Mutations in a nanobody designed against HPr

The target is the phosphocarrier protein HPr from Halobacteroidaceae: MVTKEVKIKNQTGLHARPAALLVDVANKFESELKIIHGNKEANVKSIISLISLAIGCDDAVIIQGDGVDEEEAVAEIATIIKGKFNE

The starting nanobody, numbered sequentially along its chain, is: DVQLVESGGGSVQAGGSLRLSCAASGRTSSIRYYAWFRQAPGKEREFVVAISWSGVVLSYADSVKGRFTISVDNAKDTVYLQMNSLKPEDTAVYYCAAESLDPRRNRFTEYWGLGTQVTVSS

The two are predicted to dock like this:
């Protein structure tokens, strides 16, 4: 299991379009993938779960991966977030 | 595949209550999340509430918090939305959504109902 903290920097936060991008990326990997914000968590492969977090700009989140490709999965998700969801 | 059918919509005066139902049929054993969304005329569809298949509420939209309650009955494969203290701003088509897990691919598929109209008059 690996974790990485990242900050959401795109102005609209983690809403429909960024959430769909994360789901597409997460679906490349076998690992369980979570985003954690405070006491709430979301499955990165579920768009319903991601939208329900209501994460905005400047919120810090923890990316957690657990599985055979956990390191690669967490690194790629972190890269997408740092790249502001290609926005 | 999964099919979702909403019911319980209708017209009510402000301050009233309605209970929506969403009956799931088909391959329902793989459903892991349910949600309600709504869309008012001329507006984008917005999130209302989500719940896990195990009955853990994920979140409510701020605009409905304290007034709406979601629940799930897995024996009937049905999710409910109890809507109290209704306001004219709650007028919308309410859509049920579900995500089903494909365990072979570890991927979710989204299913949507056709919606049920809720009209709240002042």
């Amino acid at each position: 299991m690996v974790t990485k903290e990242v900050k959401i920097k795109n102005q609209t936060g983690l809403h429909a379009r960024p959430a769909a991008l994360l789901v597409d990326v997460a679906n490349k990997f076998e690992s369980e993938l979570k985003i954690i914000h405070g006491n709430k968590e979301a499955n990165v492969k579920s768009i319903i779960s991601l939208i329900s977090l209501a994460i905005g700009c400047d919120d810090a989140v923890i990316i957690q991966g657990d599985g055979v490709d956990e390191e690669e999965a967490v690194a790629e998700i972190a890269t997408i977030i740092k790249g502001k969801f290609n926005e | 595949d999964v099919q979702l059918v909403e019911s319980g919509g209708g017209s009510v005066q402000a301050g009233g209550s309605l209970r929506l139902s969403c009956a799931a049929s088909g391959r329902t054993s793989s459903i892991r999340y349910y949600a309600w969304f709504r869309q008012a005329p001329g507006k984008e569809r917005e999130f209302v509430v989500a719940i896990s298949w195990s009955g853990v509420v994920l979140s409510y939209a701020d605009s409905v918090k304290g007034r709406f309650t979601i629940s799930v009955d897995n024996a009937k494969d049905t999710v409910y939305l109890q809507m109290n203290s209704l306001k004219p701003e709650d007028t919308a088509v309410y859509y049920c959504a579900a995500e089903s897990l494909d365990p072979r691919r570890n991927r979710f598929t989204e299913y949507w109902g056709l919606g049920t109209q809720v009209t709240v008059s002042s």

All structures and binding outcomes here are computer predictions, not measurements.

Taken together, Y33F and Y34R in the binder's CDR1 appear to leave predicted binding unchanged. Y33 rests against the target's S46, I48 and S49, and phenylalanine keeps all three contacts, which suggests that the tyrosine hydroxyl adds little. Y34 only grazes the target's I48, and arginine makes no lasting contact. The starting design remains the running best, the design on which each new variant is built.

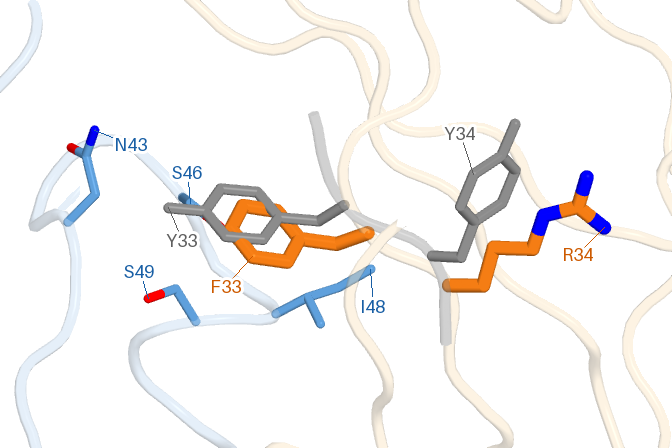
Y33F and Y34R beside target N43, S46, I48 and S49, with old side chains in gray, new ones in orange and target residues in blue. Throughout, dashed lines are the polar contacts of just the one model drawn; some don't hold up in repeat predictions, and the text doesn't count them.

The N106G and F108Y variant, altered in CDR3, brings neither a predicted gain nor a loss and is set aside. At this stage the binder's N106 only brushes the target's N27, E30, S31 and K45, so glycine gives up little. Tyrosine at 108 lies against the target's K45 and S46 just as phenylalanine does.

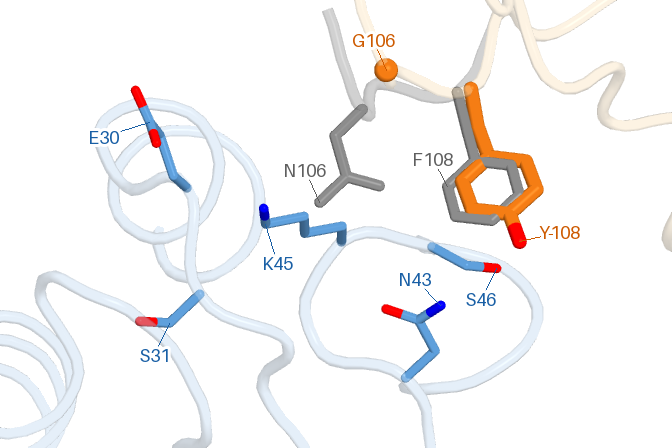
F108Y and N106G beside target E30, S31, N43, K45 and S46.

The S59R variant's affinity is estimated to be close to that of the running best. S59, in the binder's CDR2, touches the target's helical S52 and hydrogen-bonds to its backbone. Arginine preserves this, adds a bond to the backbone of target I51 and reaches A54. The cost of immobilizing a long, flexible side chain may offset the extra contacts. Serine stays.

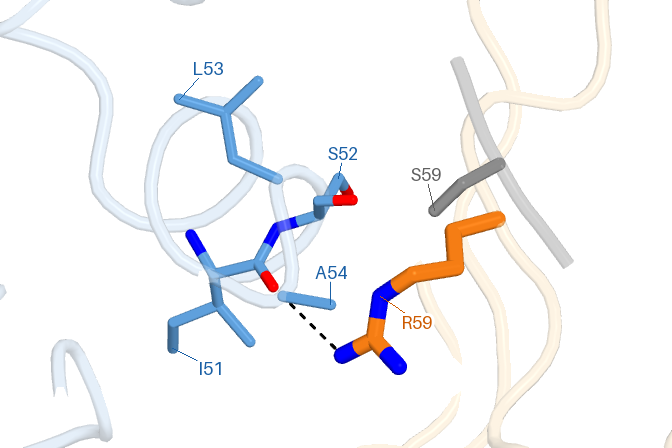
S59R beside target I51, S52, L53 and A54.

The Y33P and R107K mutant looks about level with the running best in the prediction and is not adopted. Proline keeps contact with the target's I48 but loses S46 and S49. In CDR3, lysine still touches the target's N27 but lacks arginine's hydrogen bond to its backbone. Neither the aromatic ring at 33 nor that bond seems essential.

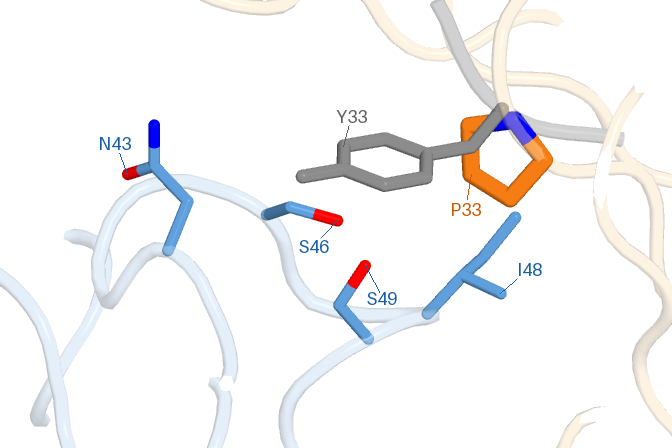
Y33P beside target N43, S46, I48 and S49.

In combination, A50V in CDR2 and N106D in CDR3 appear to disfavor predicted binding strongly, and both are discarded. The variant has no reliable modelled position on the target, so its contacts cannot be read. The binder's A50 sits at the edge of contact with target I48 and S52, where a branched valine might crowd the interface. Aspartate at 106 might be repelled by the target's E30. Either could be responsible.

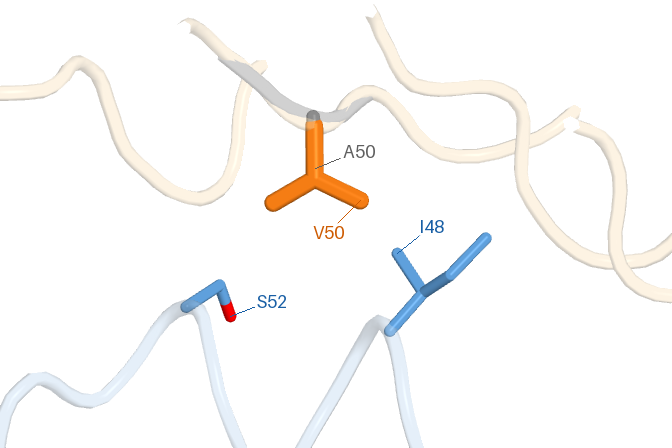
A50V, laid onto the earlier design's pose, beside target I48 and S52.

The E99M and E110L variant, with both mutations in CDR3, is predicted to bind far worse and is dropped. Again no dependable complex emerges. In the running best, the binder's E99 touches target S46 and I48 and hydrogen-bonds to S46 and to the backbone of I47 and I48. Those two isoleucines begin a helix, where exposed amide groups suit a carboxylate, and methionine is a poor substitute. E110 merely rests against target I47. The loss of E99 is thus the likelier cause, though the pair does not establish it.

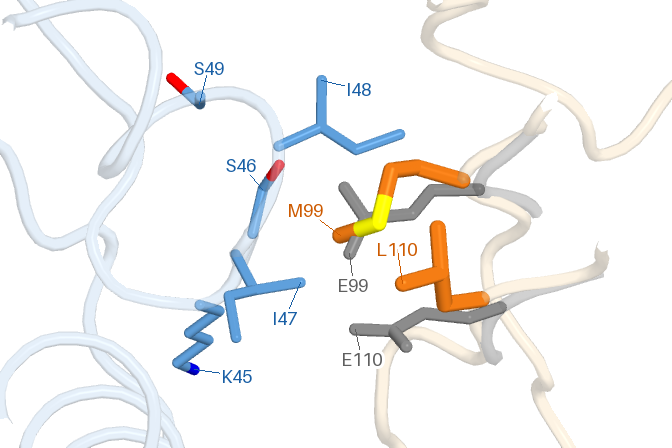
E99M and E110L, laid onto the earlier design's pose, beside target K45, S46, I47, I48 and S49.

With Y33K and L58P, estimated affinity is lower than that of the running best, and neither mutation is kept. Lysine retains only the contact with target I48, much as proline does at 33. In CDR2, proline at 58 loses leucine's contact with target S52 and may distort the binder's backbone. The new charge, the proline or both could explain the decline.

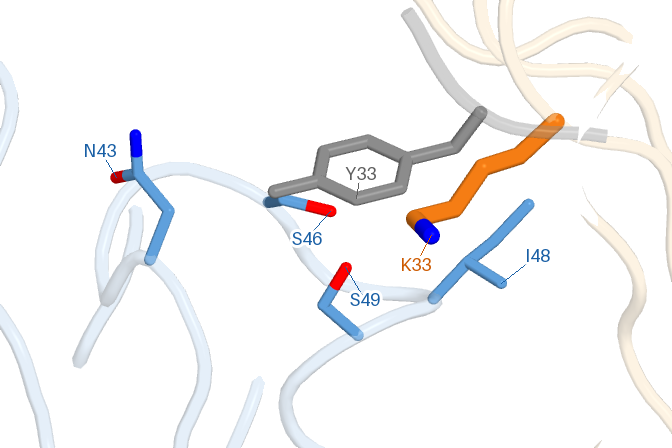
Y33K beside target N43, S46, I48 and S49.

The Y33N and F108Y mutant looks like an improvement in predicted binding and becomes the running best. Asparagine still touches the target's I48, and it forms hydrogen bonds to S46 and S49 where tyrosine only lay against them. A short amide is a natural partner for two serine hydroxyls. Y108 keeps the same contacts with target K45 and S46. The new bonds offer a plausible explanation, but neither mutation is tested alone.

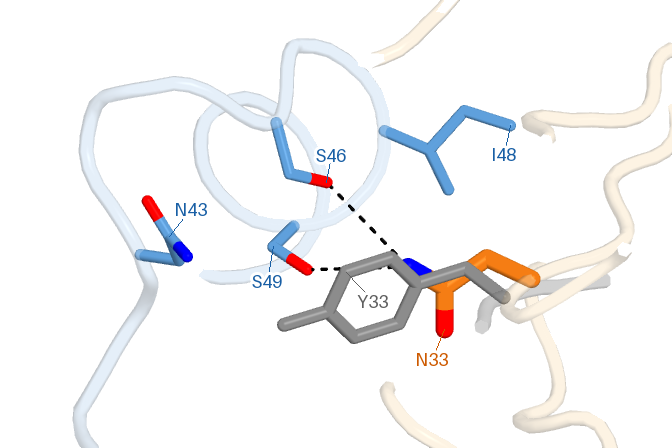
Y33N beside target N43, S46, I48 and S49.

Together, S59A and Y108S appear to weaken predicted binding greatly and are rejected. Alanine still touches the target's S52 but cannot bond to its backbone, and the binder's framework residue F47 loses contact with that serine. S108 trades the ring's broad contact with target K45 and S46 for a hydrogen bond to the K45 backbone. The binder's N106 gains bonds to target S31 and K45, yet these new polar contacts evidently fail to compensate.

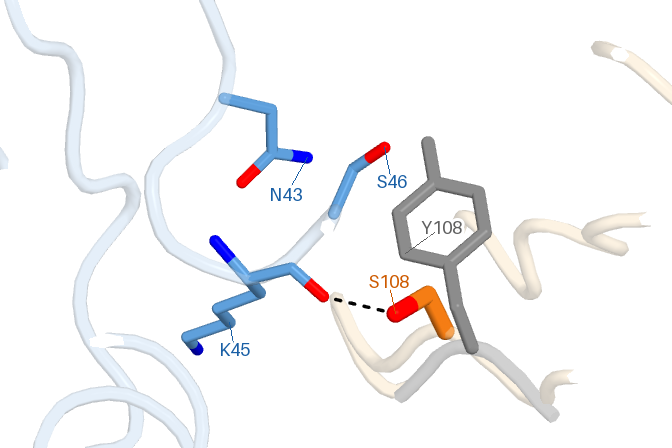
Y108S beside target N43, K45 and S46.

The L101F variant is predicted to bind better and takes over as the running best. Neither leucine nor phenylalanine at this CDR3 position makes sustained contact with the target, so direct contacts do not explain the gain. Farther along the loop, however, the binder's N106 now hydrogen-bonds to the backbone of target E30 and, through its own backbone, to K45. The larger side chain may help CDR3 settle into a shape that fits.

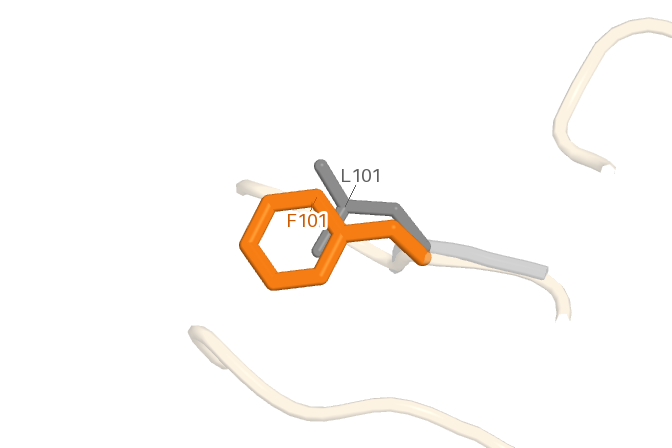
L101F, with no target residue close enough to be drawn.

The L58I variant's estimated affinity falls below that of the running best, so leucine stays. In the current design, the binder's L58 only skims target I48, S49 and S52, and isoleucine skims S52 alone. Such faint contacts explain little. Branching nearer the backbone may alter how CDR2 sits.

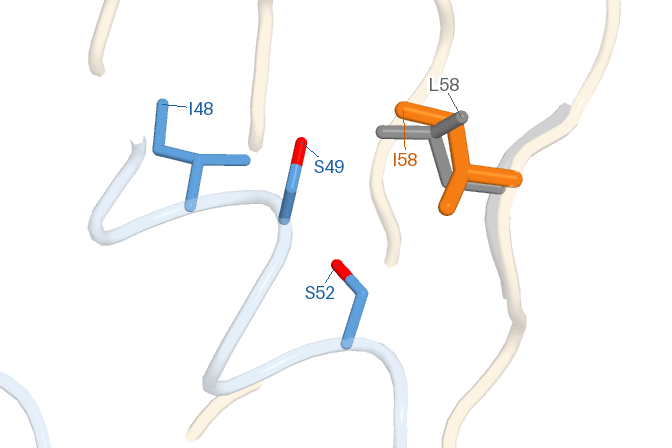
L58I beside target I48, S49 and S52.

The N106Q mutant looks like a step backward in predicted binding and is left behind. Glutamine offers the same amide one carbon farther out, but the hydrogen bonds to target E30 and K45 both disappear, leaving glancing contact with N27 and K45. Reach seems to matter now that this position is engaged, whereas glycine was tolerated when it was not.

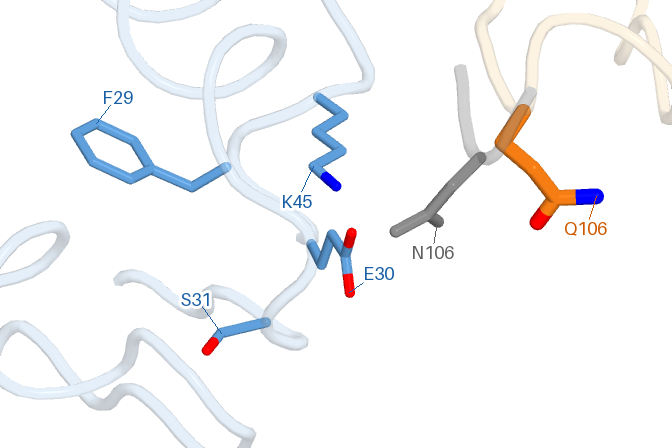
N106Q beside target F29, E30, S31 and K45.

Taken on its own in the current design, S59R again appears neutral for predicted binding. As before, arginine bonds to the backbone of target I51 and S52 and touches S52 and A54. The repeat suggests that reaching more of this helix does not in itself help, and serine is retained.

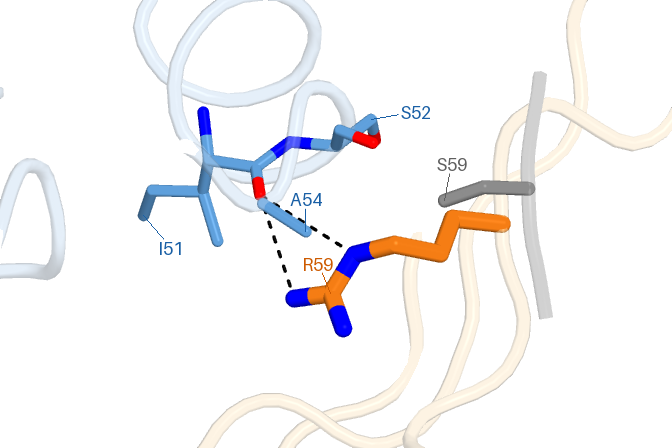
S59R beside target I51, S52 and A54.

The E99T and N106S variant is predicted to bind much worse, with no trustworthy placement on the target, and is dropped. Threonine is shorter than glutamate and uncharged, so it is unlikely to reproduce the bonds to target S46, I47 and I48. Serine also removes the amide that bonds to target E30. This is another large loss involving the binder's E99, again with a second mutation present.

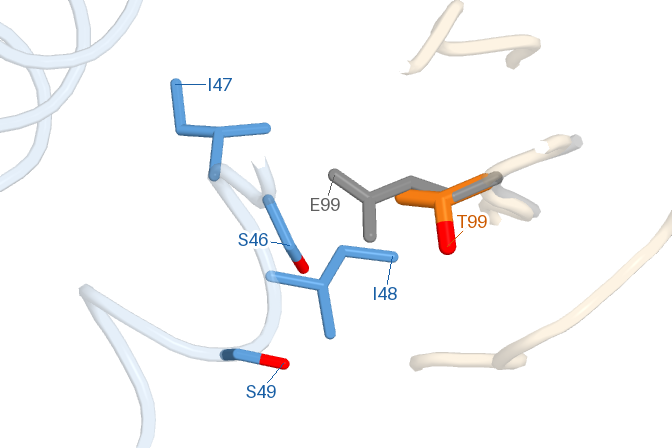
E99T, laid onto the earlier design's pose, beside target S46, I47, I48 and S49.

For A97Y with N106S, both in CDR3, affinity is estimated to be lower than that of the running best, and the pair is not kept. Alanine barely reaches the target's I48, whereas tyrosine presses against I47 and I48, and the binder's F37 also meets I48. However, the binder's E99 loses its bonds to the backbone of both isoleucines, S59 loses its bond to target S52, and S106 lacks both of asparagine's bonds. The bulky ring may wedge the surfaces out of register. Since this complex still forms with S106, E99T probably contributes to the preceding, larger loss.

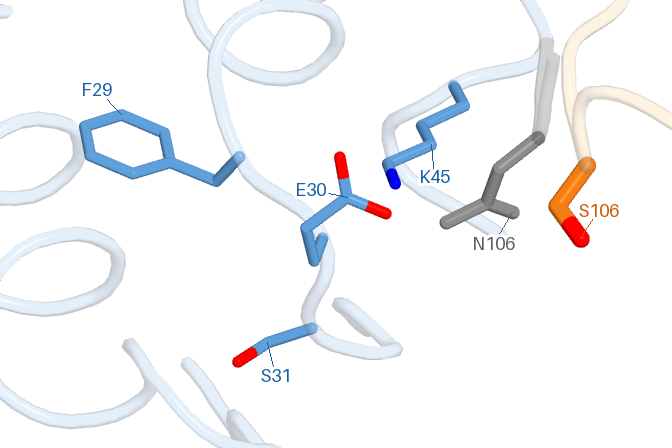
N106S beside target F29, E30, S31 and K45.

The Y108S mutant looks like a large step backward in the prediction, and tyrosine stays. Serine again bonds to the backbone of target K45 but gives up the ring's contact with K45 and S46, while the binder's R107 loses its bond to target N27. This mutation alone is therefore enough for a large predicted loss. The ring probably both covers the target's loop and steadies the neighboring part of CDR3.

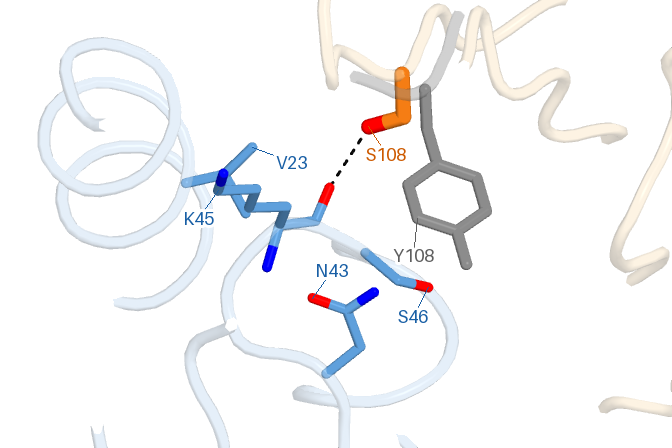
Y108S beside target V23, N43, K45 and S46.

As a pair, N106H and Y108F appear to disfavor predicted binding and are not carried forward. Histidine keeps the binder's backbone bond to target K45 but loses the side-chain bond to E30. Phenylalanine still covers target K45 and S46 and also touches N43. The lost bond fits the glutamine result at 106, although the missing tyrosine hydroxyl could contribute too.

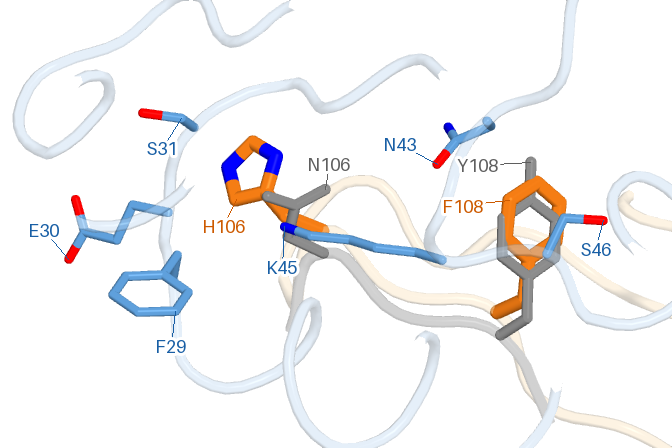
Y108F and N106H beside target F29, E30, S31, N43, K45 and S46.

The D102S and E110L variant is predicted to bind better and becomes the running best. Position 102, in CDR3, stays clear of the target with either residue. At 110, glutamate touches only target I47, while leucine lies against both I47 and I48. Replacing a charge with a hydrocarbon suits these nonpolar side chains, though an indirect effect of D102S cannot be excluded. The presence of E110L here also points to E99M as the source of their earlier joint loss.

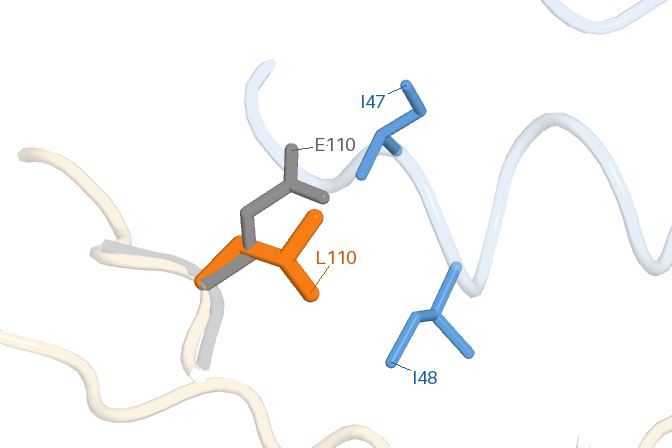
E110L beside target I47 and I48.

This variant is the best overall. It carries Y33N, L101F, D102S, F108Y and E110L, has a confidently modelled interface and is predicted to bind far better than the starting design.

Its sequence is: DVQLVESGGGSVQAGGSLRLSCAASGRTSSIRNYAWFRQAPGKEREFVVAISWSGVVLSYADSVKGRFTISVDNAKDTVYLQMNSLKPEDTAVYYCAAESFSPRRNRYTLYWGLGTQVTVSS

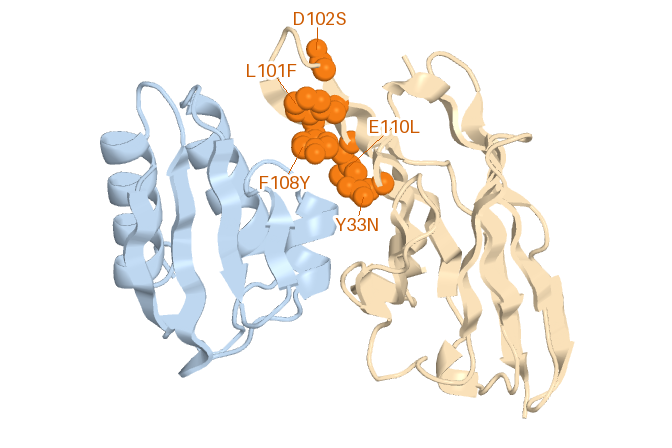
The final complex, with the target in pale blue, the binder in pale orange and side chains that differ from the start as orange spheres.

The predictions favor a binder that combines hydrogen bonds around the target's S46 with nonpolar cover for the adjoining helix. On the binder, this means glutamate at 99 for target S46 and the backbone of I47 and I48, and a short amide at 33 for target S46 and S49. The target's isoleucines are met by the binder's L110 on I47 and I48, A35 on I48, and F37 and F47 on I51. Binder position 108 needs an aromatic ring over target K45 and S46, and 106 does best with asparagine reaching the E30 backbone. Serine or arginine serves at binder position 59 against target S52. At the margins, the binder's R107 bonds to target N27, and its E44 forms a salt bridge with target R17, untested by mutation. Away from the contact surface, phenylalanine is favored at binder position 101, as is leucine over isoleucine at 58.

The predictions argue against shrinking the binder's ring at 108, replacing its E99 or changing N106 once its bonds have formed. Larger side chains at binder positions 50 and 97 also call for caution, though each is tested only with another mutation. Added contacts are not favored when they come at the expense of the hydrogen bonds along the target's helix.